# Fitting a minibinder to a superoxide dismutase domain

A phenylalanine juts from a beta strand of this target, offering a flat, greasy ring with an arginine close by. The protein is a copper/zinc-binding superoxide dismutase domain-containing protein from Streptomycetaceae. Nothing here was measured: both structures and outcomes come from computer prediction.

Target: MTYDKSLVPTSATAFIAELRVGGKGMEHREGGEGQGHRMKYKGTFVFLSVRGLTPHHHYGIHVHTKPCGTKPDSSGPHYQNKEDPRQPSTNPKYANPHNEVWLDVTTNGAGKGYAKSWQKWQFRSGEARSVVIHKHATGTTQGKAGQAGARVACVNVPFK

Starting minibinder: QRRREEFEEDLRLFLSFFRNELGVGDAKSRTRIVDGRLVADVEFFDKDGEKVRFTFNKSYPLPQ

Backbone model:
Amino acid sequence: MTYDKSLVPTSATAFIAELRVGGKGMEHREGGEGQGHRMKYKGTFVFLSVRGLTPHHHYGIHVHTKPCGTKPDSSGPHYQNKEDPRQPSTNPKYANPHNEVWLDVTTNGAGKGYAKSWQKWQFRSGEARSVVIHKHATGTTQGKAGQAGARVACVNVPFK
Amino acid sequence: QRRREEFEEDLRLFLSFFRNELGVGDAKSRTRIVDGRLVADVEFFDKDGEKVRFTFNKSYPLPQ
């Protein structure tokens, strides 16, 4: 769903993948600390690839708590592992790339880009429902943390 | 068909990053069409060739 066709044309595409990695109860194998087949980590890996966006542009991109709707705000706030009691969240203690999933992309001359995020936590069930593309790069400073301007596109993603 | 090629390219890139970032030895994938959507089935293998279990969730927005 696009909210600004000049920044995200209707012909644009997104490839989004999520891998939930490990868990205490799932990876108990003989040897325990092995690489590759006996993961000692628990977390979530998220990958994004976009095509057909405006070339040479910085997009702020995040996981949001609610599904996409006809209004940009339908997708709700950013998903946070530790939830900021003050919303909208602009405190870098909470609005940061280790507590939220940030997938910012700077597109190349062909309007393509990719991003990845590795988190040591897993989504709470049913609380991560969309990926939202914003007009600007994600701010990181006090009072601007997590802010990226207008929501220009939204993709429904049923994160586990 | 261009969409399939783009999907497979993106899938290959994703698997390359995952293998390199997390030390998984190999990944095999098979692309198929389910209800008009491109879907990938992916298996991960350790360096010894034994299958490694991951919970794999994918979401592919379809251009409308």

That ring is the target's Phe15. The binder's first helix lies across it and the neighboring Phe47 and Arg51, while the binder's third strand pairs with the target strand running from Ile16 to Arg20. All mutations are in the binder, and each mutant is made from and compared with the running best.

## Asp10 to Glu, Asp46 to Phe

Predicted binding is reduced, and the starting design stays. Asp10 hydrogen-bonds to target Ser49 and forms a salt bridge with target Arg51, while loop residue Asp46 has no stable partner. Glutamate keeps the charge but reaches farther, which might upset that fit. The mutant cannot be placed reliably, though, so its contacts offer no explanation.

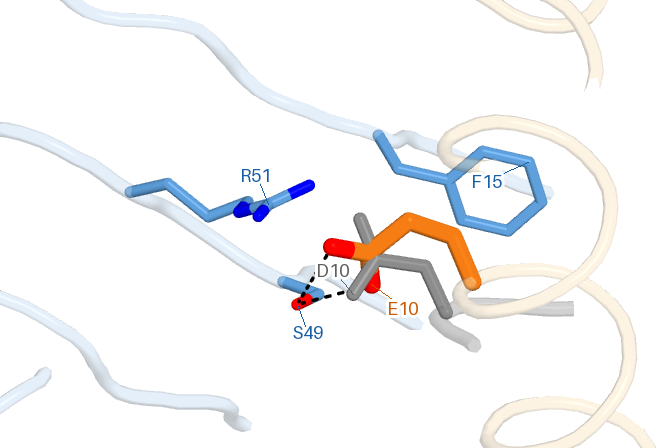
Asp10 to Glu near Phe15, Ser49 and Arg51, with the old side chain gray, the new one orange and target residues blue. These views use one predicted model apiece and draw its polar contacts as dashes; the discussion ignores those that don't recur across predictions.

## Glu6 to Leu, Leu13 to His

Predicted binding is essentially unchanged, so neither is kept. Leu6 still rests against target Arg51, although the backbone hydrogen bond disappears. His13 takes leucine's place against the target's Phe47 and Tyr114, suggesting that this spot tolerates a more polar ring.

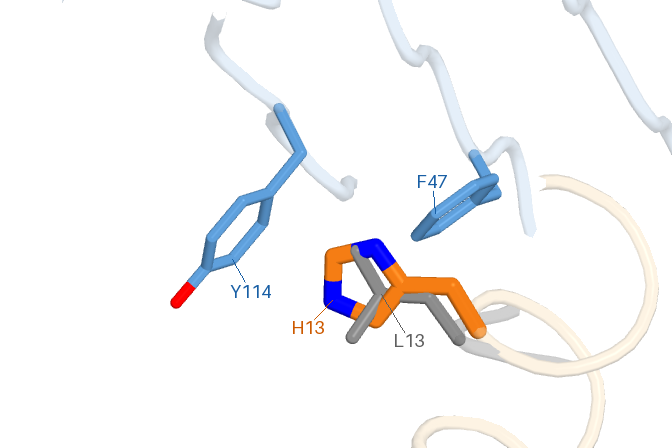
Leu13 to His beside target Phe47 and Tyr114.

## Phe54 to Thr, Pro61 to Glu

Computed binding goes up, making this the running best. On the pairing strand, Phe54 touches target Val21, whereas the smaller threonine meets target Leu19. Glu61 largely gives up proline's contact with target Ala14. Binder Arg53 also gains a backbone hydrogen bond to target Gly22. Threonine suits strands and proline interrupts them, so either mutation could favor pairing.

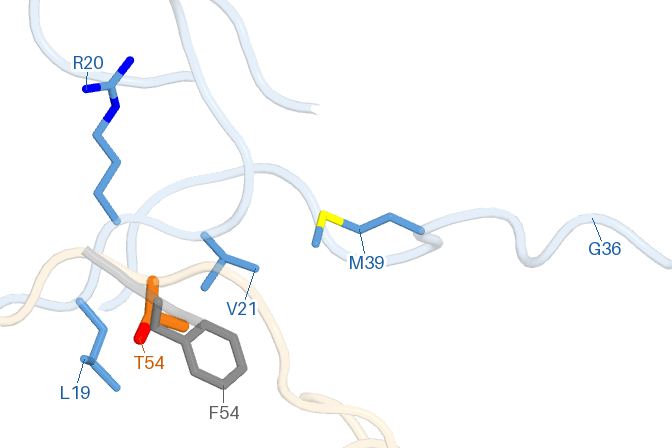
Phe54 to Thr near target Leu19, Arg20 and Val21.

## Glu6 to Lys, Glu50 to Arg, Phe56 to Asp

There is no real change in predicted binding, and the set is dropped. Lys6 stays against target Arg51, and position 50 remains unengaged. Asp56 abandons phenylalanine's contacts with target Ala17 and Leu19, and backbone bonds to target Glu18 and Gly22 vanish. The contacts don't explain why these losses cost so little.

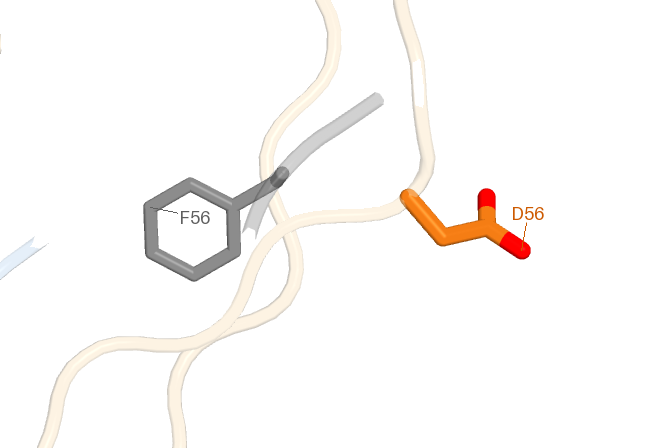
Phe56 to Asp, with the old binder laid onto the new pose and no target residue close enough to draw.

## Leu22 to Phe, Arg53 to Pro

Predicted binding is improved, and both are carried forward. Phe22, on the helix, meets the same target rings as leucine, Tyr41 and Trp118, but loses a backbone hydrogen bond to Tyr41. Pro53 preserves the backbone bond to target Gly22 and also nestles against it. Proline may stiffen the loop leading into the pairing strand.

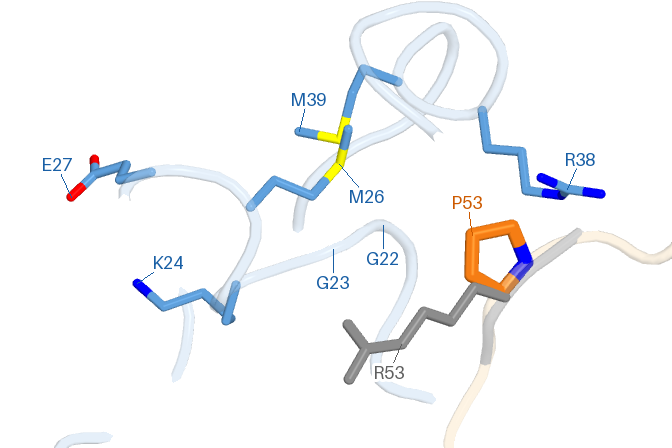
Arg53 to Pro beside the target loop containing Gly22, Lys24 and Met26.

## Phe14 to His, Phe18 to Tyr

Computed binding goes down, so both phenylalanines stay. Phe14 covers the target's Ala17, Leu19, Phe45 and Phe47; histidine loses Leu19. Tyr18 keeps target Leu19 but loses target Val21 and Phe45. Both mutations bring polar atoms into a hydrophobic patch, where shedding water is probably costly.

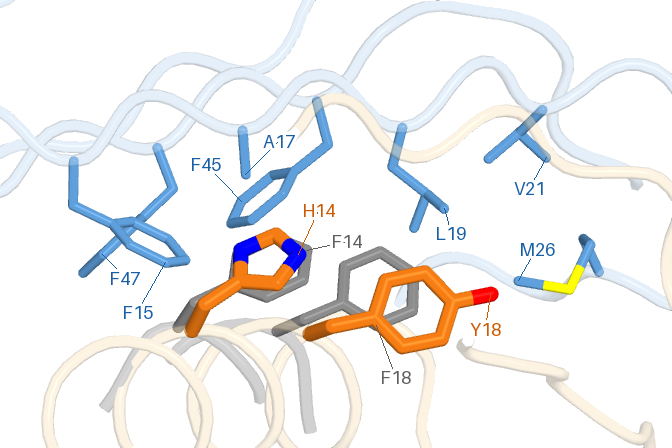
Phe14 to His and Phe18 to Tyr over target Ala17, Leu19, Val21, Phe45 and Phe47.

## Phe22 to Leu, Thr55 to Asp

Predicted binding holds about level, and the running best stands. Leucine again reaches target Tyr41 and Trp118, hinting that Pro53 mattered more in the earlier pair. Asp55 retains the backbone bond to target Arg20 and trades threonine's packing there for a salt bridge with target Lys160. Water may weaken such a charge pair.

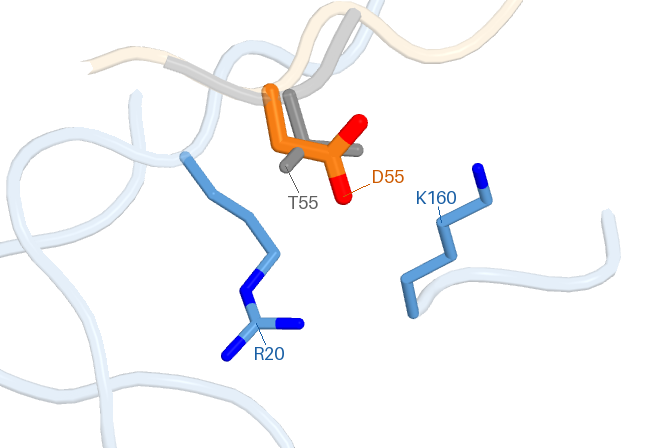
Thr55 to Asp near target Arg20 and Lys160.

## Glu9 to Leu, Phe14 to Ile

This pair reduces predicted binding and is discarded. Leucine cannot replace Glu9's salt bridge with target Arg51. Ile14 touches target Phe15 and Phe47 but misses Ala17, Leu19 and Phe45. Being hydrophobic may not be enough at position 14, although the lost charge could also explain the drop.

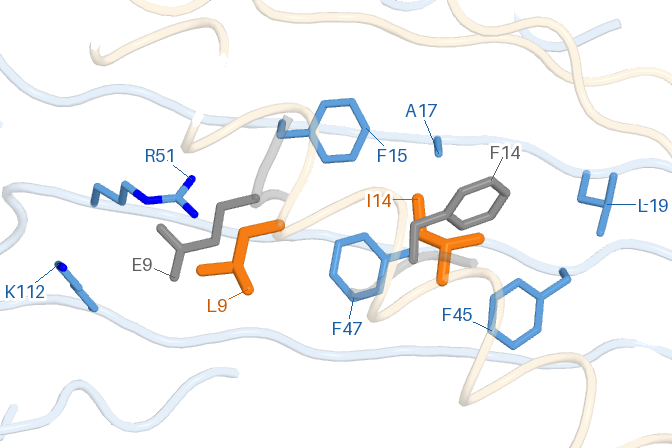
Phe14 to Ile and Glu9 to Leu near target Phe15, Leu19, Phe47 and Arg51.

## Arg3 to Met, Phe17 to Leu, Gly23 to Ser

Predicted binding stays much the same, and none is adopted. Positions 3 and 23 go from grazing the target to having no lasting contact. Leu17 reproduces phenylalanine's contacts with target Phe47, Tyr114 and Lys116, so a ring seems optional at this helix position.

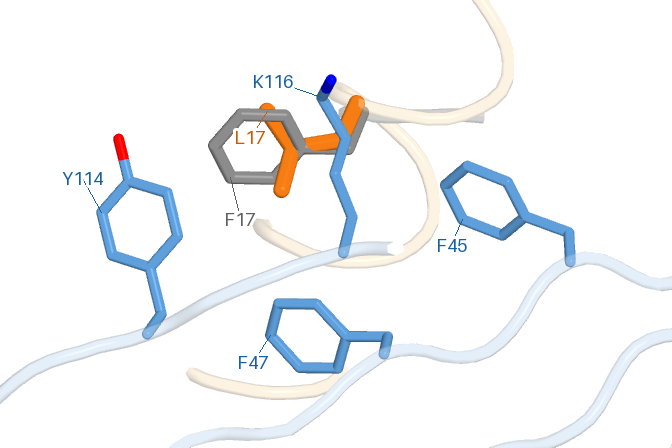
Phe17 to Leu beside target Phe45, Phe47, Tyr114 and Lys116.

## Asn57 to Val, Lys58 to Ile, Pro63 to Met

Computed binding goes up sharply, and all three join the running best. Val57 keeps the backbone bond to target Glu18, exchanging asparagine's other hydrogen bonds for packing against target Pro158 and Lys160. Ile58 reaches target Phe15, where lysine only brushed Ile16.

In the tail, Pro63 hardly engages the target. Met63 settles against target Val8, Ala12 and Val155 and makes a backbone hydrogen bond with Ala12. Unlike proline, it has a backbone NH to offer. Longer pairing and extra hydrophobic burial plausibly account for the gain, but no mutation is tested alone.

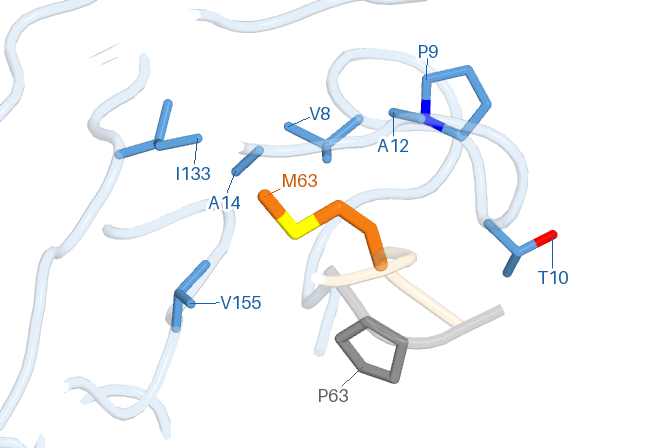
Pro63 to Met among target Val8, Ala12, Ala14 and Val155.

## Glu9 to Asp, Phe14 to Tyr

Predicted binding is greatly reduced, and the pair is rejected. Asp9 keeps the charge but loses the salt bridge to target Arg51, presumably being too short. Tyr14 loses target Leu19, as histidine and isoleucine did, and binder Pro53's backbone bond to target Gly22 breaks. The added hydroxyl may fit this patch poorly.

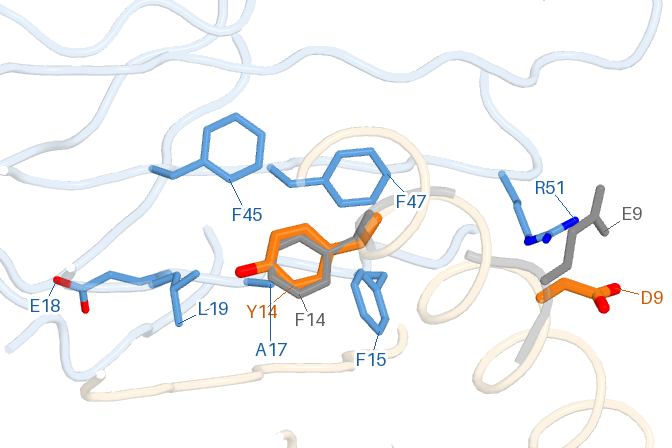
Phe14 to Tyr and Glu9 to Asp near target Leu19, Phe45, Phe47 and Arg51.

## Glu21 to His, Phe44 to Tyr

Down goes computed binding, leaving the running best in place. His21 leans on target Trp118 instead of forming glutamate's salt bridge with target Lys116. On the binder's second strand, Tyr44 touches target Met26 rather than Leu19. Binder Phe14 and Phe18 also lose contacts, suggesting a wider disturbance.

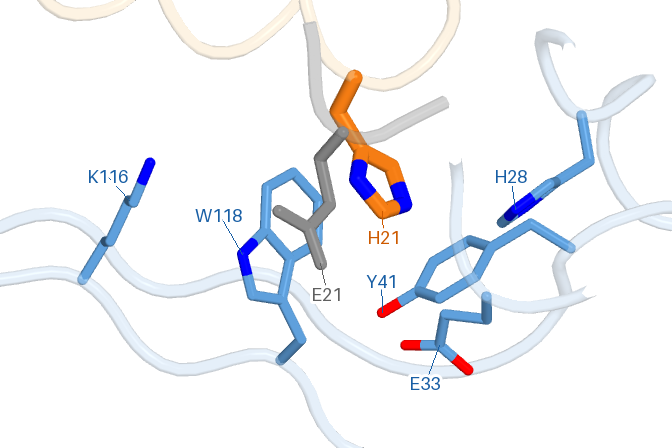
Glu21 to His near target Tyr41, Lys116 and Trp118.

## Phe17 to Thr, Ser59 to Ala

Predicted binding improves, and both are kept. Thr17 holds target Phe47 and Lys116 but releases Phe45 and Tyr114. Ala59 retains the backbone bond to target Ile16 and the contact with target Val157, losing serine's hydrogen bond to target Asn156. Binder Phe14 gains target Phe15, so the helix may sit better, though the contacts give no clear cause.

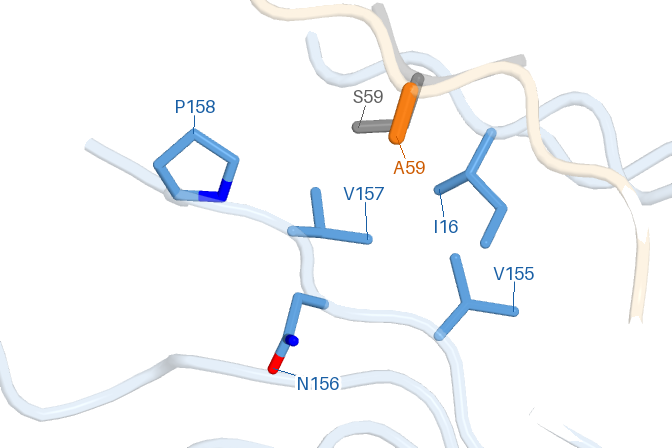
Ser59 to Ala near target Ile16, Asn156 and Val157.

## Glu9 to Trp, Asp10 to Glu, Gln64 to Pro

The result is reduced predicted binding, and the set is left behind. Trp9 forfeits the salt bridge to target Arg51, though binder Glu6 picks one up. Glu10 keeps aspartate's polar bonds but packs less against target Ser49. Pro64 retains the backbone bond to target Thr2. The mutations near Arg51 look the likelier cause.

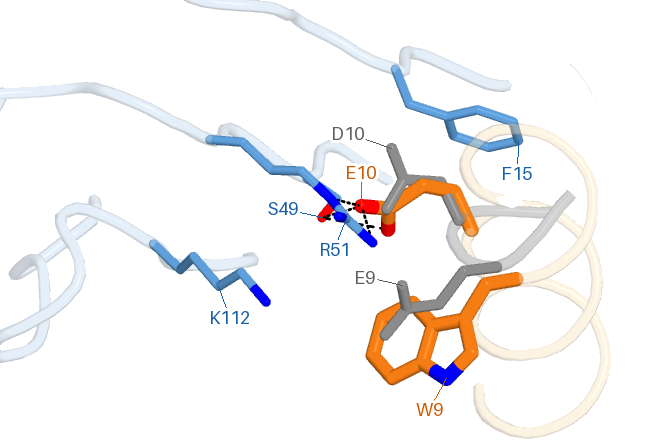
Asp10 to Glu and Glu9 to Trp near target Phe15, Ser49 and Arg51.

## Val24 to Asp, Thr55 to Asp

Computed binding goes down, and neither is kept. Asp24 loses valine's hydrophobic loop contact with target Met26, while Asp55 forms salt bridges with target Arg20 and Lys160. Binder Phe14 also slips off target Leu19. Since Asp55 appeared earlier in a neutral pair, suspicion falls on Asp24.

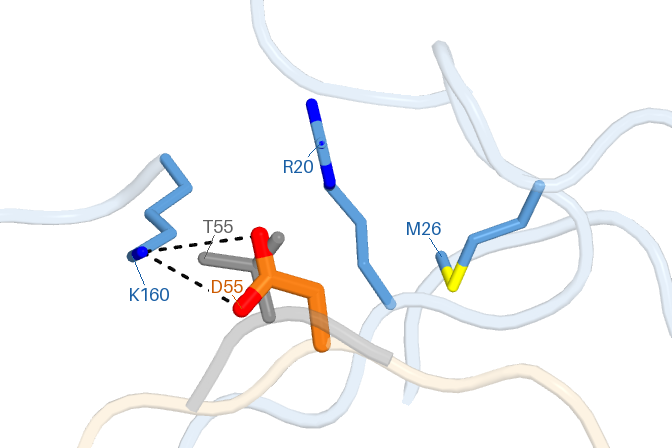
Thr55 to Asp near target Arg20, Met26 and Lys160.

## Asn20 to Arg, Phe56 to Leu, Leu62 to Glu

Predicted binding is effectively unchanged, so the running best remains. Position 20 stays clear of the target. Leu56 keeps target Leu19 but loses Ala17, and Glu62 only skims the target loop where leucine touched Ser11. These side chains appear to contribute little.

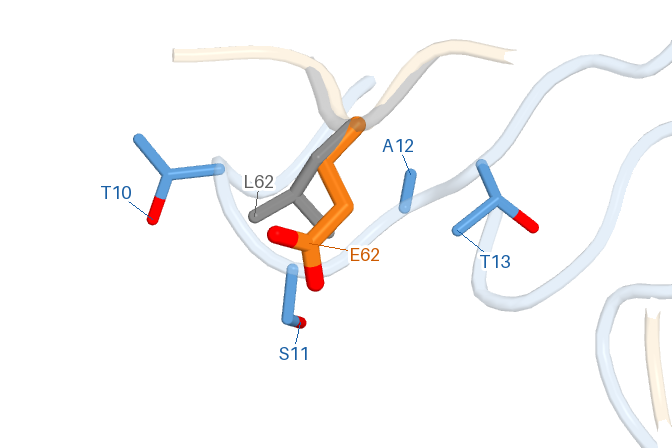
Leu62 to Glu beside target Thr10, Ser11, Ala12 and Thr13.

## Phe7 to Asp, Gln64 to Asn

Computed binding goes down steeply, and the pair is dropped. Asp7 all but loses phenylalanine's contact with target Phe15, and binder Phe14 and Thr17 shed contacts farther along the helix. Asn64 shifts the tail's backbone bond from target Thr2 to Thr10. Putting a charge beside the target's ring is the more plausible problem.

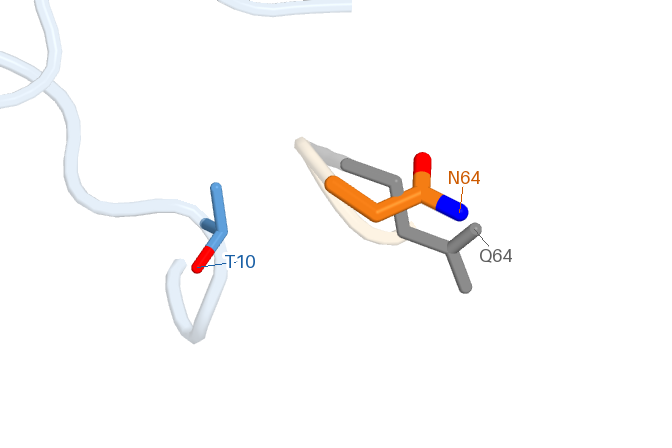
Gln64 to Asn beside target Thr10.

## What the predictions favor

The best design is the mutant that introduced Thr17 and Ala59. It also carries Phe22, Pro53, Thr54, Val57, Ile58, Glu61 and Met63, and its predicted binding is greatly improved over the start, with a confidently modelled interface.

Final minibinder: QRRREEFEEDLRLFLSTFRNEFGVGDAKSRTRIVDGRLVADVEFFDKDGEKVPTTFVIAYELMQ

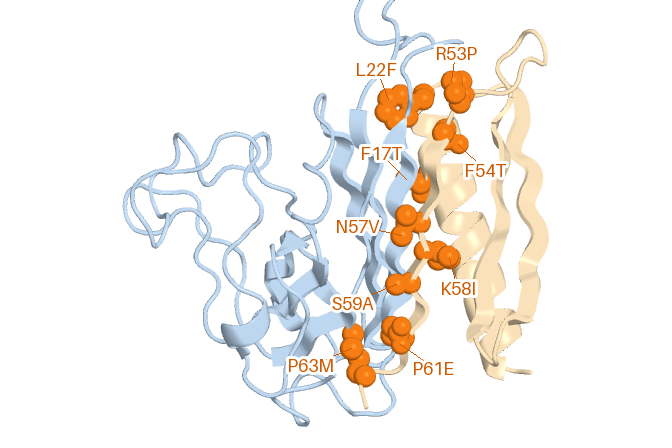
The whole final complex, with the target pale blue, the binder pale orange and side chains that differ from the start as orange spheres.

Mutations always came in groups, so individual roles are inferred. On the binder's helix, the predictions favor phenylalanines at 7, 14 and 18, covering the target's patch from Phe15 to Leu19 and Phe45. Around it, they favor binder Glu9 and Asp10 facing target Arg51, Glu21 facing target Lys116, and hydrophobic Val24 against target Met26.

Along the binder's pairing strand, they favor continuous backbone bonding, with Pro53 at the entrance, beta-branched Thr54, Val57 and Ile58, small Ala59, and hydrophobic Met63 in the tail. Binder positions 6, 13, 17, 56 and 62 look more forgiving.

The predictions argue against polar replacements for the central phenylalanines, shortening or neutralizing Glu9, lengthening Asp10, and keeping prolines at 61 and 63. An extra salt bridge from position 55 shows no predicted benefit.